User: What surface does this nanobody cover on its target, a bacterial acyl carrier protein?
Target: MTVLNETTIRSALRAFIMESFLFGNTEQAFDDSDSFMENGIVDSTGILELISFIEEQYNIQIDDEELIPENLDSINNLVSFIARKTAKMG
Starting nanobody: QVQLVESGGGLVQPGGSLRLSCAASGITFSKYTMGWYRQAPGKQRELVARSPRRLGPIYADSVKGRFTISRDNDKSTVYLQMNSLKPEDTAVYYCNIMEFNPTVFSIPESWGQGTQVTVSS

Modelled complex:
């Protein structure tokens, strides 16, 4: 069983956010703790794209009750959430 | 209830400039992320520029260096300065506001009616 590396997850998530929502604007600085919603990083379509990316990339399903900011609204939230979801698969 | 009213559209020659305005009412303007989107006939609506609360402005690649988003909190108004206009910029331009609720992972959006920008020689 391949264990997901937290550094690899962070790198992939940051790349996806930069490309998909910041349009490669490398001068934009955001921290892994920054709220996607509060900082205007994603719009309504972006939320759907983010969910789809996470489910496909990590082969997990995000249940309706898991669609909360504590799980999804920052890089840090996503890393923790992905770790919890993939640990349950083992 | 949020109301957004765009103005400033029109017909302009290639290389010209226009300044779009979007007046907002019914909100505490400084709390929200504001943006400009556009939709050309037969195409999907696309982001042009976004003015986040904390981060610097975000621009689509096609408009970087030519368009500038700004806001005036005293007038509850967001602007889009469009310079060096090209025929490809022809579209209906929409102002939008993204609402933020920290308890829900959802971004409700409100839209203005749109203002037509036509760039033709």
């Amino acid at each position: 069983m391949t264990v997901l590396n937290e550094t690899t997850i962070r790198s992939a998530l940051r790349a996806f956010i930069m490309e998909s929502f910041l349009f490669g604007n490398t001068e934009q600085a955001f921290d892994d703790s920054d709220s996607f919603m509060e900082n205007g990083i994603v719009d309504s379509t972006g939320i759907l794209e983010l969910i789809s990316f996470i489910e496909e990339q990590y082969n997990i399903q995000i249940d309706d009750e898991e669609l909360i900011p504590e799980n999804l609204d920052s890089i840090n939230n996503l890393v923790s959430f992905i770790a919890r979801k993939t640990a349950k698969m083992g | 209830q949020v109301q957004l009213v765009e103005s400033g559209g029109g017909l302009v020659q290639p290389g010209g400039s226009l300044r779009l305005s979007c007046a907002a009412s019914g909100i505490t303007f400084s709390k929200y992320t504001m943006g400009w989107y556009r939709q050309a006939p037969g195409k999907q609506r696309e982001l042009v520029a976004r003015s986040p609360r904390r981060l610097g402005p975000i621009y689509a690649d096609s408009v970087k260096g030519r368009f500038t988003i700004s806001r005036d909190n005293d007038k509850s108004t967001v602007y889009l300065q469009m310079n060096s206009l090209k025929p490809e910029d022809t579209a209906v331009y929409y102002c939008n506001i993204m609402e933020f609720n920290p308890t829900v992972f959802s971004i409700p959006e409100s839209w203005g009616q749109g203002t037509q920008v036509t760039v033709s020689s």

Reply: It covers several helices and neighboring loops. CDR2 lies along the target's Leu22, Phe23 and Asn39, while CDR3 reaches a hydrophobic patch around the target's Met37 and Ile47. Numbering is sequential along each chain. All structures here are modeled, and every verdict on binding is a prediction from a computed interface score, not a measurement.

User: What does editing the binder's phenylalanine 100 to tyrosine and serine 106 to glycine do?

Reply: This candidate is expected to reduce affinity relative to the start. In CDR3, Tyr100 still packs against the target's Met37 and Glu38, and Gly106, like serine, only grazes Met37 and Ile47. These unchanged contacts do not explain the decline.

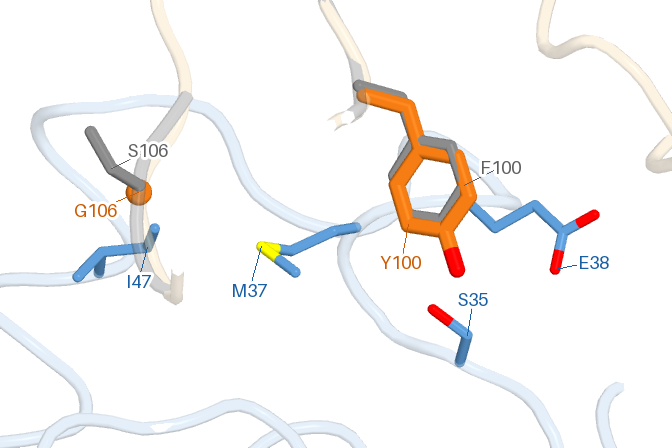
Phenylalanine 100 to tyrosine and serine 106 to glycine near Met37, Glu38 and Ile47, with old side chains gray, new ones orange and target residues blue. Only one of the repeated predictions is pictured each time, with dashes for its possible hydrogen bonds; only those that persist from model to model count as bonds in the text.

User: What about arginine 54 to lysine, methionine 98 to leucine, phenylalanine 100 to tyrosine and serine 106 to tryptophan?

Reply: Together they are predicted to stabilize the complex, giving the best design so far. Trp106 rests on the target's Ser44, Ile47 and Leu48, plausibly burying hydrophobic surface that serine cannot. CDR2's Lys54 trades the target's Asn39 for a salt bridge with Glu38. Leu98 keeps the target's Asp43 but loses Gly40, and Tyr100 retains its partners. No edit earns sole credit.

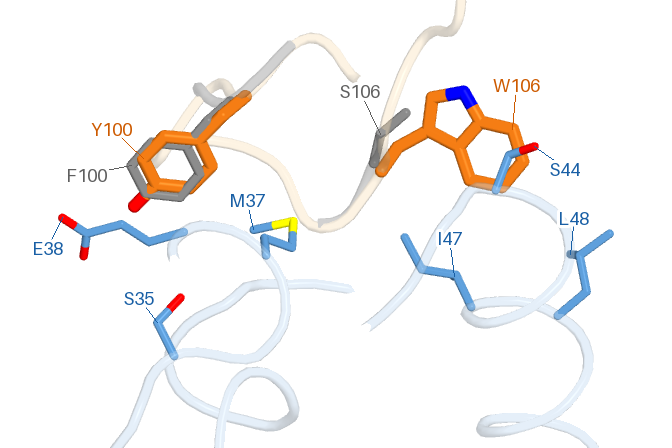
Phenylalanine 100 to tyrosine and serine 106 to tryptophan near the target's Met37, Glu38, Ile47 and Leu48.

User: And leucine 55 to valine with valine 104 to phenylalanine?

Reply: The pair is inferior by the score to the best design so far. In CDR2, the shorter Val55 only brushes the target's Asn39 and Ile41, where leucine packs, which may loosen the fit. CDR3's Phe104 makes little contact despite its size.

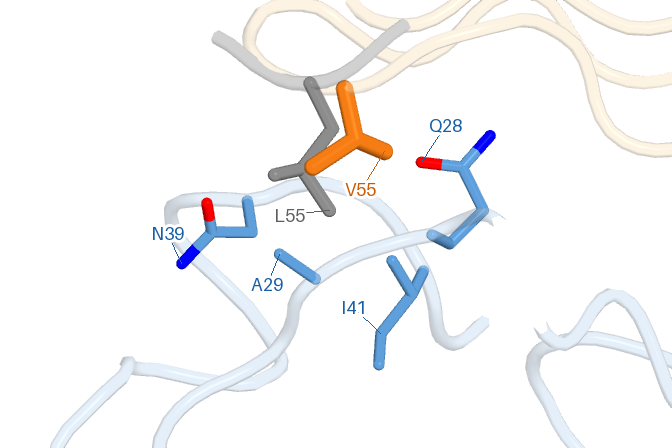
Leucine 55 to valine beside the target's Gln28, Asn39 and Ile41.

User: How do arginine 50 to serine and proline 102 to glutamine fare?

Reply: They are expected to reduce affinity sharply, and no reliable pose emerges. CDR2's Arg50 forms a salt bridge with the target's Asp43 and a hydrogen bond to Ile41's backbone, and serine lacks that charge and reach. Pro102 hardly meets the target but may shape CDR3.

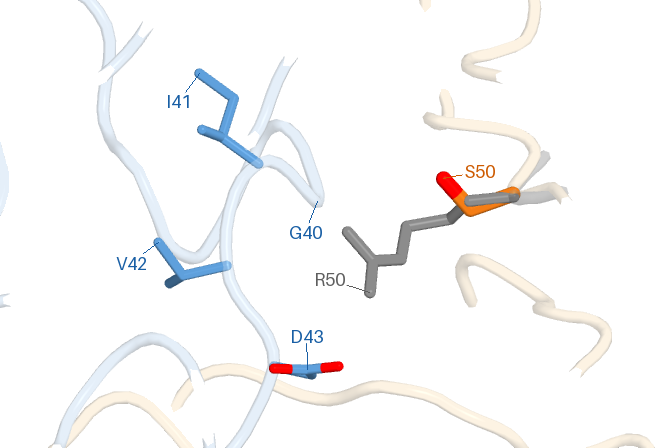
Arginine 50 to serine, overlaid on the earlier pose, near the target's Ile41 and Asp43.

User: What of threonine 33 to alanine and glutamate 99 to arginine?

Reply: This candidate is superior by the score and becomes the best design so far. CDR1's Ala33 sits against the target's Gly40, as threonine does, and position 99 in CDR3 still has no steady contact. The benefit may be indirect: the binder's Arg53 gains a backbone hydrogen bond with the target's Asn39, and the binder's Glu109 loses its closeness to the like-charged Asp43.

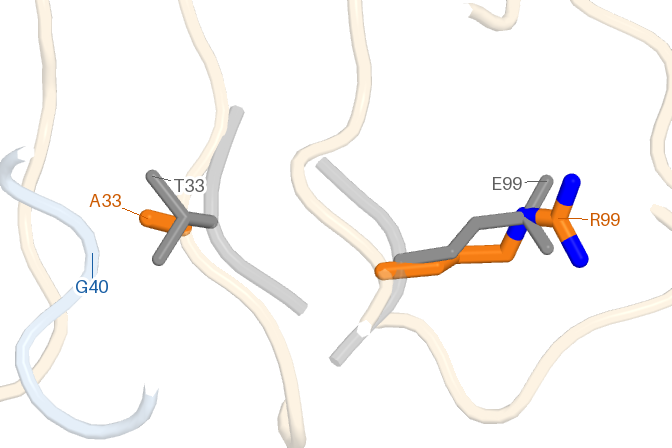
Threonine 33 to alanine and glutamate 99 to arginine, with the target's Gly40.

User: Suppose we edit isoleucine 58 to phenylalanine and isoleucine 107 to arginine?

Reply: The complex is predicted to be strongly destabilized, with no dependable pose. CDR2's Ile58 packs against the target's Leu22 and Phe23, and CDR3's Ile107 against Met37, Val42, Asp43 and Ile47. A ring may crowd the first site, and a charge may suit the largely nonpolar second poorly.

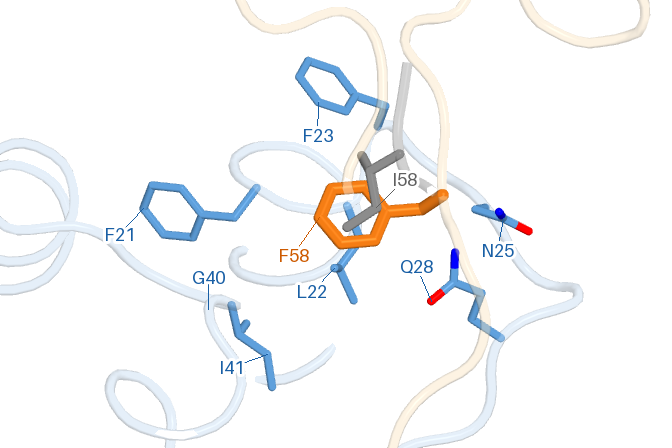
Isoleucine 58 to phenylalanine near the target's Leu22 and Phe23.

User: And alanine 33 to methionine with tryptophan 106 to tyrosine?

Reply: This candidate is far inferior by the score, and its placement is uncertain. Methionine may not fit against the target's Gly40, and tyrosine offers less surface than tryptophan for the target's Ile47 and Leu48.

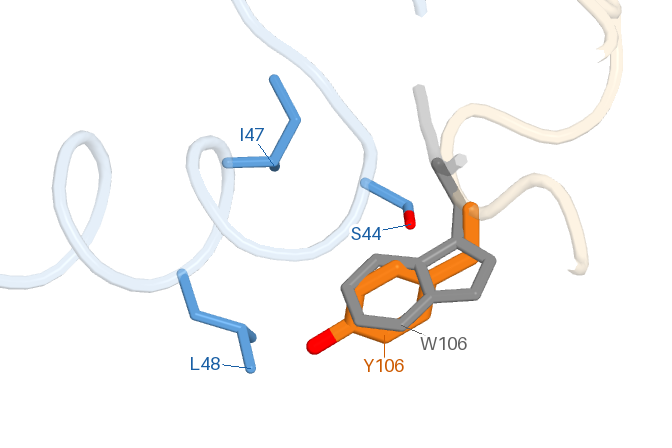
Tryptophan 106 to tyrosine near the target's Ser44, Ile47 and Leu48.

User: What happens with tyrosine 59 to phenylalanine and phenylalanine 105 to leucine?

Reply: Affinity is expected to fall steeply, and the model settles on no pose. CDR3's Phe105 nestles among target residues including Met37, Ile47, Leu50, Ile68 and Leu72, a pocket that leucine may underfill. CDR2's Tyr59 only skims the target's Phe23, making that edit the less obvious cause.

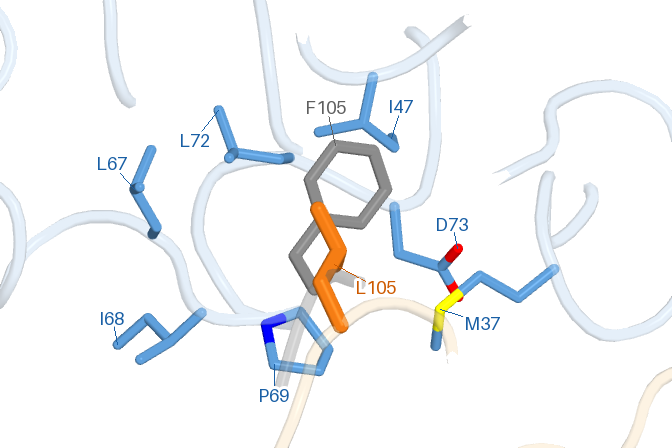
Phenylalanine 105 to leucine among the target's Met37, Ile47, Ile68 and Leu72.

User: How about leucine 55 to isoleucine and proline 108 to serine?

Reply: These edits are expected to enhance affinity and carry forward into the best design so far. Leu55 has only glancing contacts by this stage, whereas Ile55 packs against the target's Gln28 and Ile41, perhaps because its branching fits better. The binder's Tyr59 also gains a backbone hydrogen bond to the target's Asn25. CDR3's Ser108, like proline, has no steady contact, though it may affect the loop.

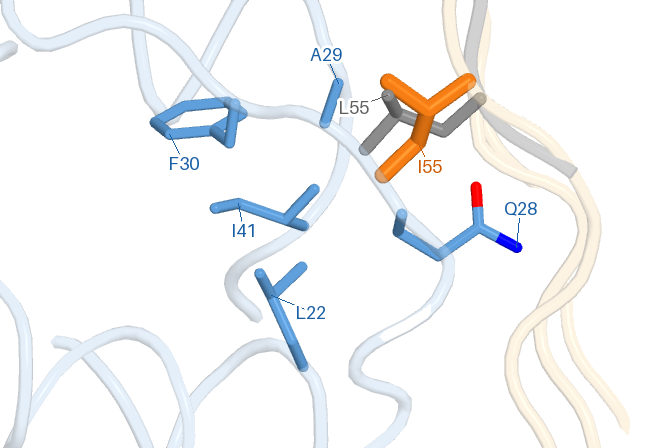
Leucine 55 to isoleucine near the target's Gln28 and Ile41.

User: And arginine 53 to serine with tryptophan 106 to proline?

Reply: They are predicted to destabilize the complex greatly. Pro106 gives up tryptophan's contacts with the target's Ser44, Ile47 and Leu48, and neighboring Phe105 loses the target's Phe36 and Leu50, suggesting a poorer hydrophobic fit. In CDR2, Ser53 hydrogen-bonds to the target's backbone at Glu38, replacing the bond with Asn39.

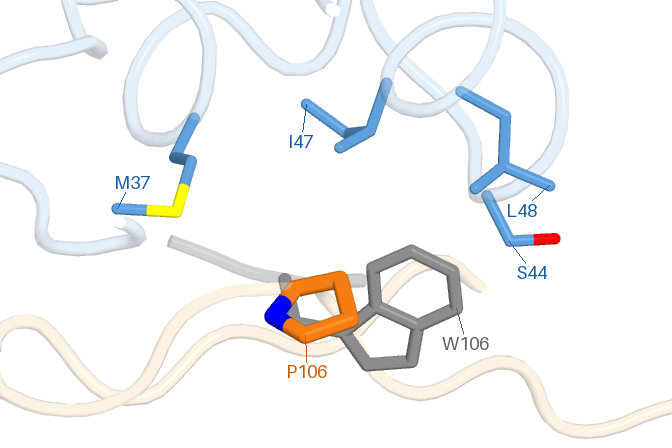
Tryptophan 106 to proline near the target's Ser44, Ile47 and Leu48.

User: What about arginine 50 to valine and tyrosine 100 to phenylalanine?

Reply: By the score this is far inferior, and no convincing pose forms. Valine cannot make a salt bridge with the target's Asp43, a likelier cause than the hydroxyl removed near the target's Met37 and Glu38.

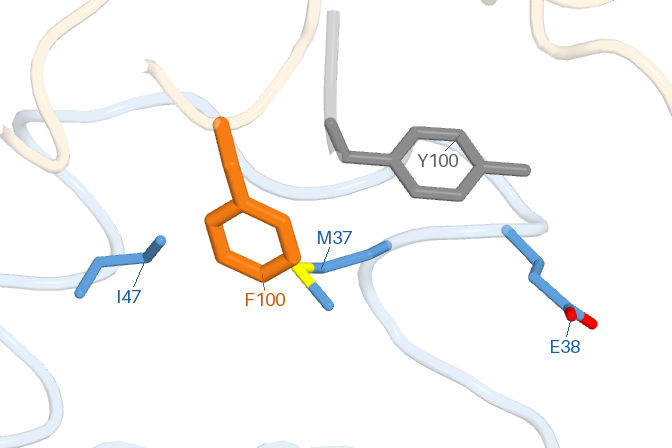
Tyrosine 100 to phenylalanine, overlaid on the earlier pose, near the target's Met37 and Glu38.

User: What of isoleucine 55 to histidine, tyrosine 59 to valine, valine 104 to tryptophan and phenylalanine 105 to methionine?

Reply: A large drop in affinity is expected. Met105 misses the target's Phe36, Ile47, Leu50 and Pro69, Trp106 loses its packing, and Val59 lacks the bond to the target's Asn25. His55 adds hydrogen bonds to the target's Ala29 and Asn39, and Trp104 reaches Glu65 and Ile68, apparently without compensating.

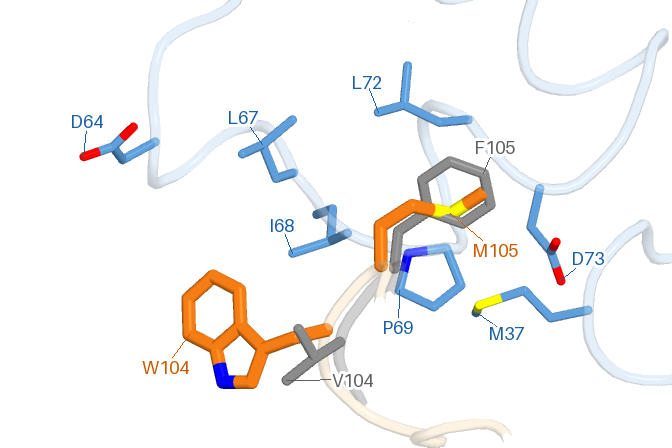
Phenylalanine 105 to methionine and valine 104 to tryptophan near the target's Met37, Ile68 and Leu72.

User: And arginine 53 to glutamine with phenylalanine 105 to proline?

Reply: Severe destabilization is predicted, with no trustworthy pose. Proline is probably too small for Phe105's pocket, and it has no backbone NH to donate near the target's Leu67. Glutamine could in principle keep the backbone bond with the target's Asn39.

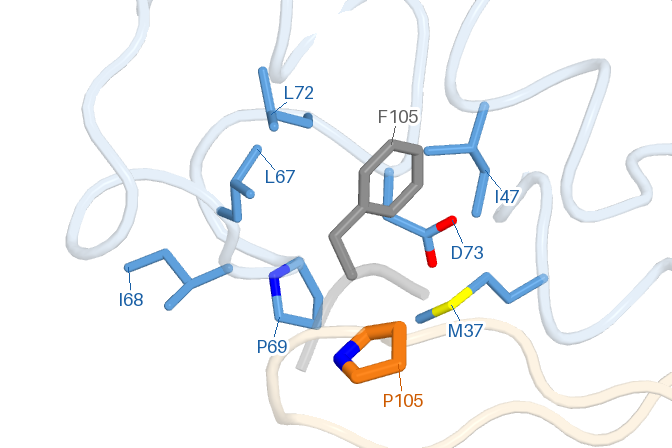
Phenylalanine 105 to proline, overlaid on the earlier pose, near the target's Met37, Ile47 and Leu67.

User: How do tyrosine 100 to phenylalanine and glutamate 109 to aspartate compare?

Reply: They are inferior by the score. Phe100 keeps the target's Met37 and Glu38, while CDR3's Asp109 keeps both the hydrogen bonds to Ser44 and the like charge near Asp43. The binder's Ile55 loses the target's Ile41, but the cause is unclear.

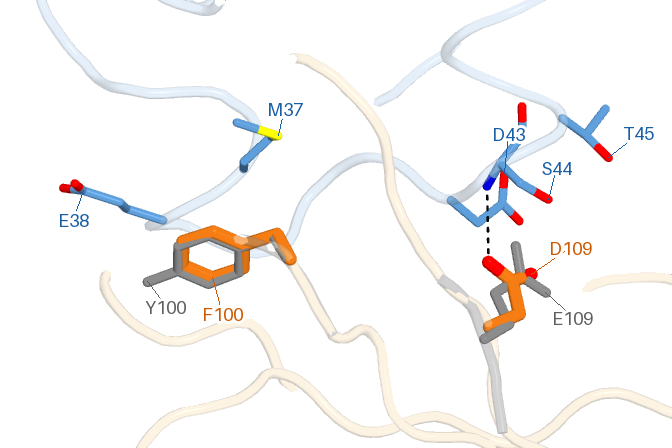
Glutamate 109 to aspartate and tyrosine 100 to phenylalanine near the target's Met37, Glu38, Asp43 and Ser44.

User: What about tyrosine 59 to leucine and leucine 98 to histidine?

Reply: These are expected to reduce affinity substantially. Leu59 loses the backbone bond to the target's Asn25. His98 touches the target's Asp43 as leucine does, so the contacts hardly explain so large a decline.

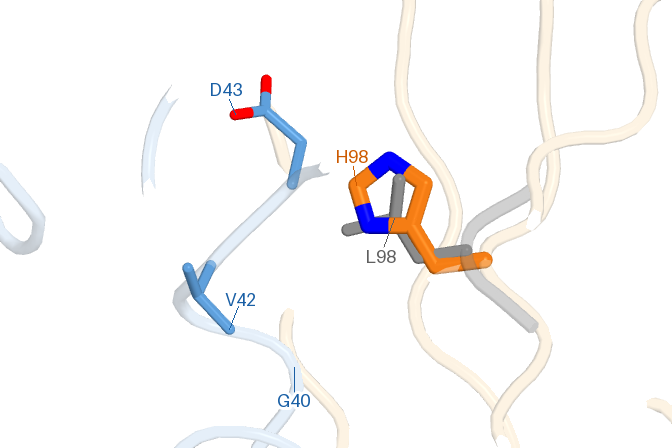
Leucine 98 to histidine near the target's Gly40 and Asp43.

User: And isoleucine 58 to tyrosine with glutamate 109 to valine?

Reply: The candidate is predicted to destabilize the complex heavily, leaving its pose unresolved. A ring may again crowd the target's Leu22 and Phe23. Valine removes a repulsive charge near the target's Asp43, but also the side chain that hydrogen-bonds to Ser44.

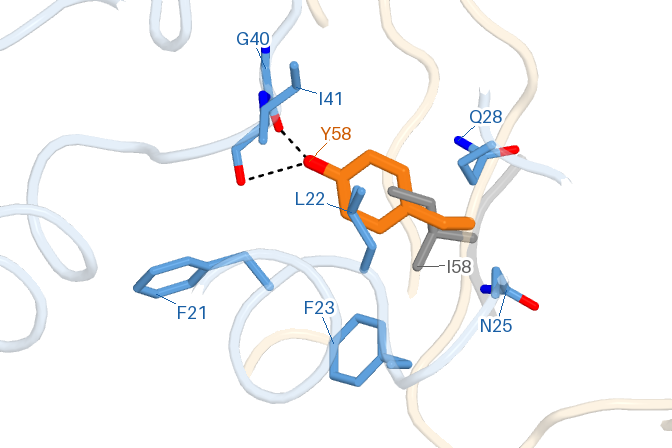
Isoleucine 58 to tyrosine near the target's Leu22 and Phe23.

User: Which design is best overall?

Reply: It is the one carrying Ala33, Lys54, Ile55, Leu98, Arg99, Tyr100, Trp106 and Ser108, which is far superior to the start by the score and has a confidently modeled interface.
Its sequence: QVQLVESGGGLVQPGGSLRLSCAASGITFSKYAMGWYRQAPGKQRELVARSPRKIGPIYADSVKGRFTISRDNDKSTVYLQMNSLKPEDTAVYYCNILRYNPTVFWISESWGQGTQVTVSS

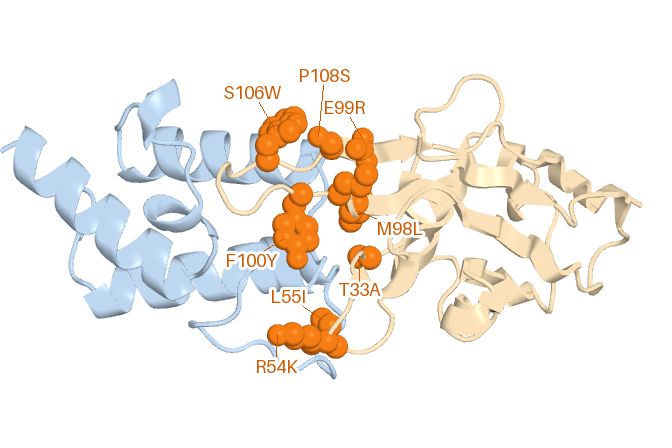
The final complex, with the target pale blue, the binder pale orange and side chains differing from the start as orange spheres.

User: What does this target want from a binder?

Reply: The predictions favor a hydrophobic CDR3, with Phe105 filling the pocket around the target's Met37, Ile47 and Leu72, Trp106 covering Leu48, and Ile107 alongside. They favor the binder's Arg50 paired with the target's Asp43, and Glu109 hydrogen-bonded to Ser44. A small binder residue at 33 suits the target's Gly40, and isoleucines at 55 and 58 suit its Ile41 and Phe23.

They disfavor removing the binder's charge at 50, shrinking 105 or 106, placing rings at 58, or charging 107. Because every candidate combines edits, each preference is an inference.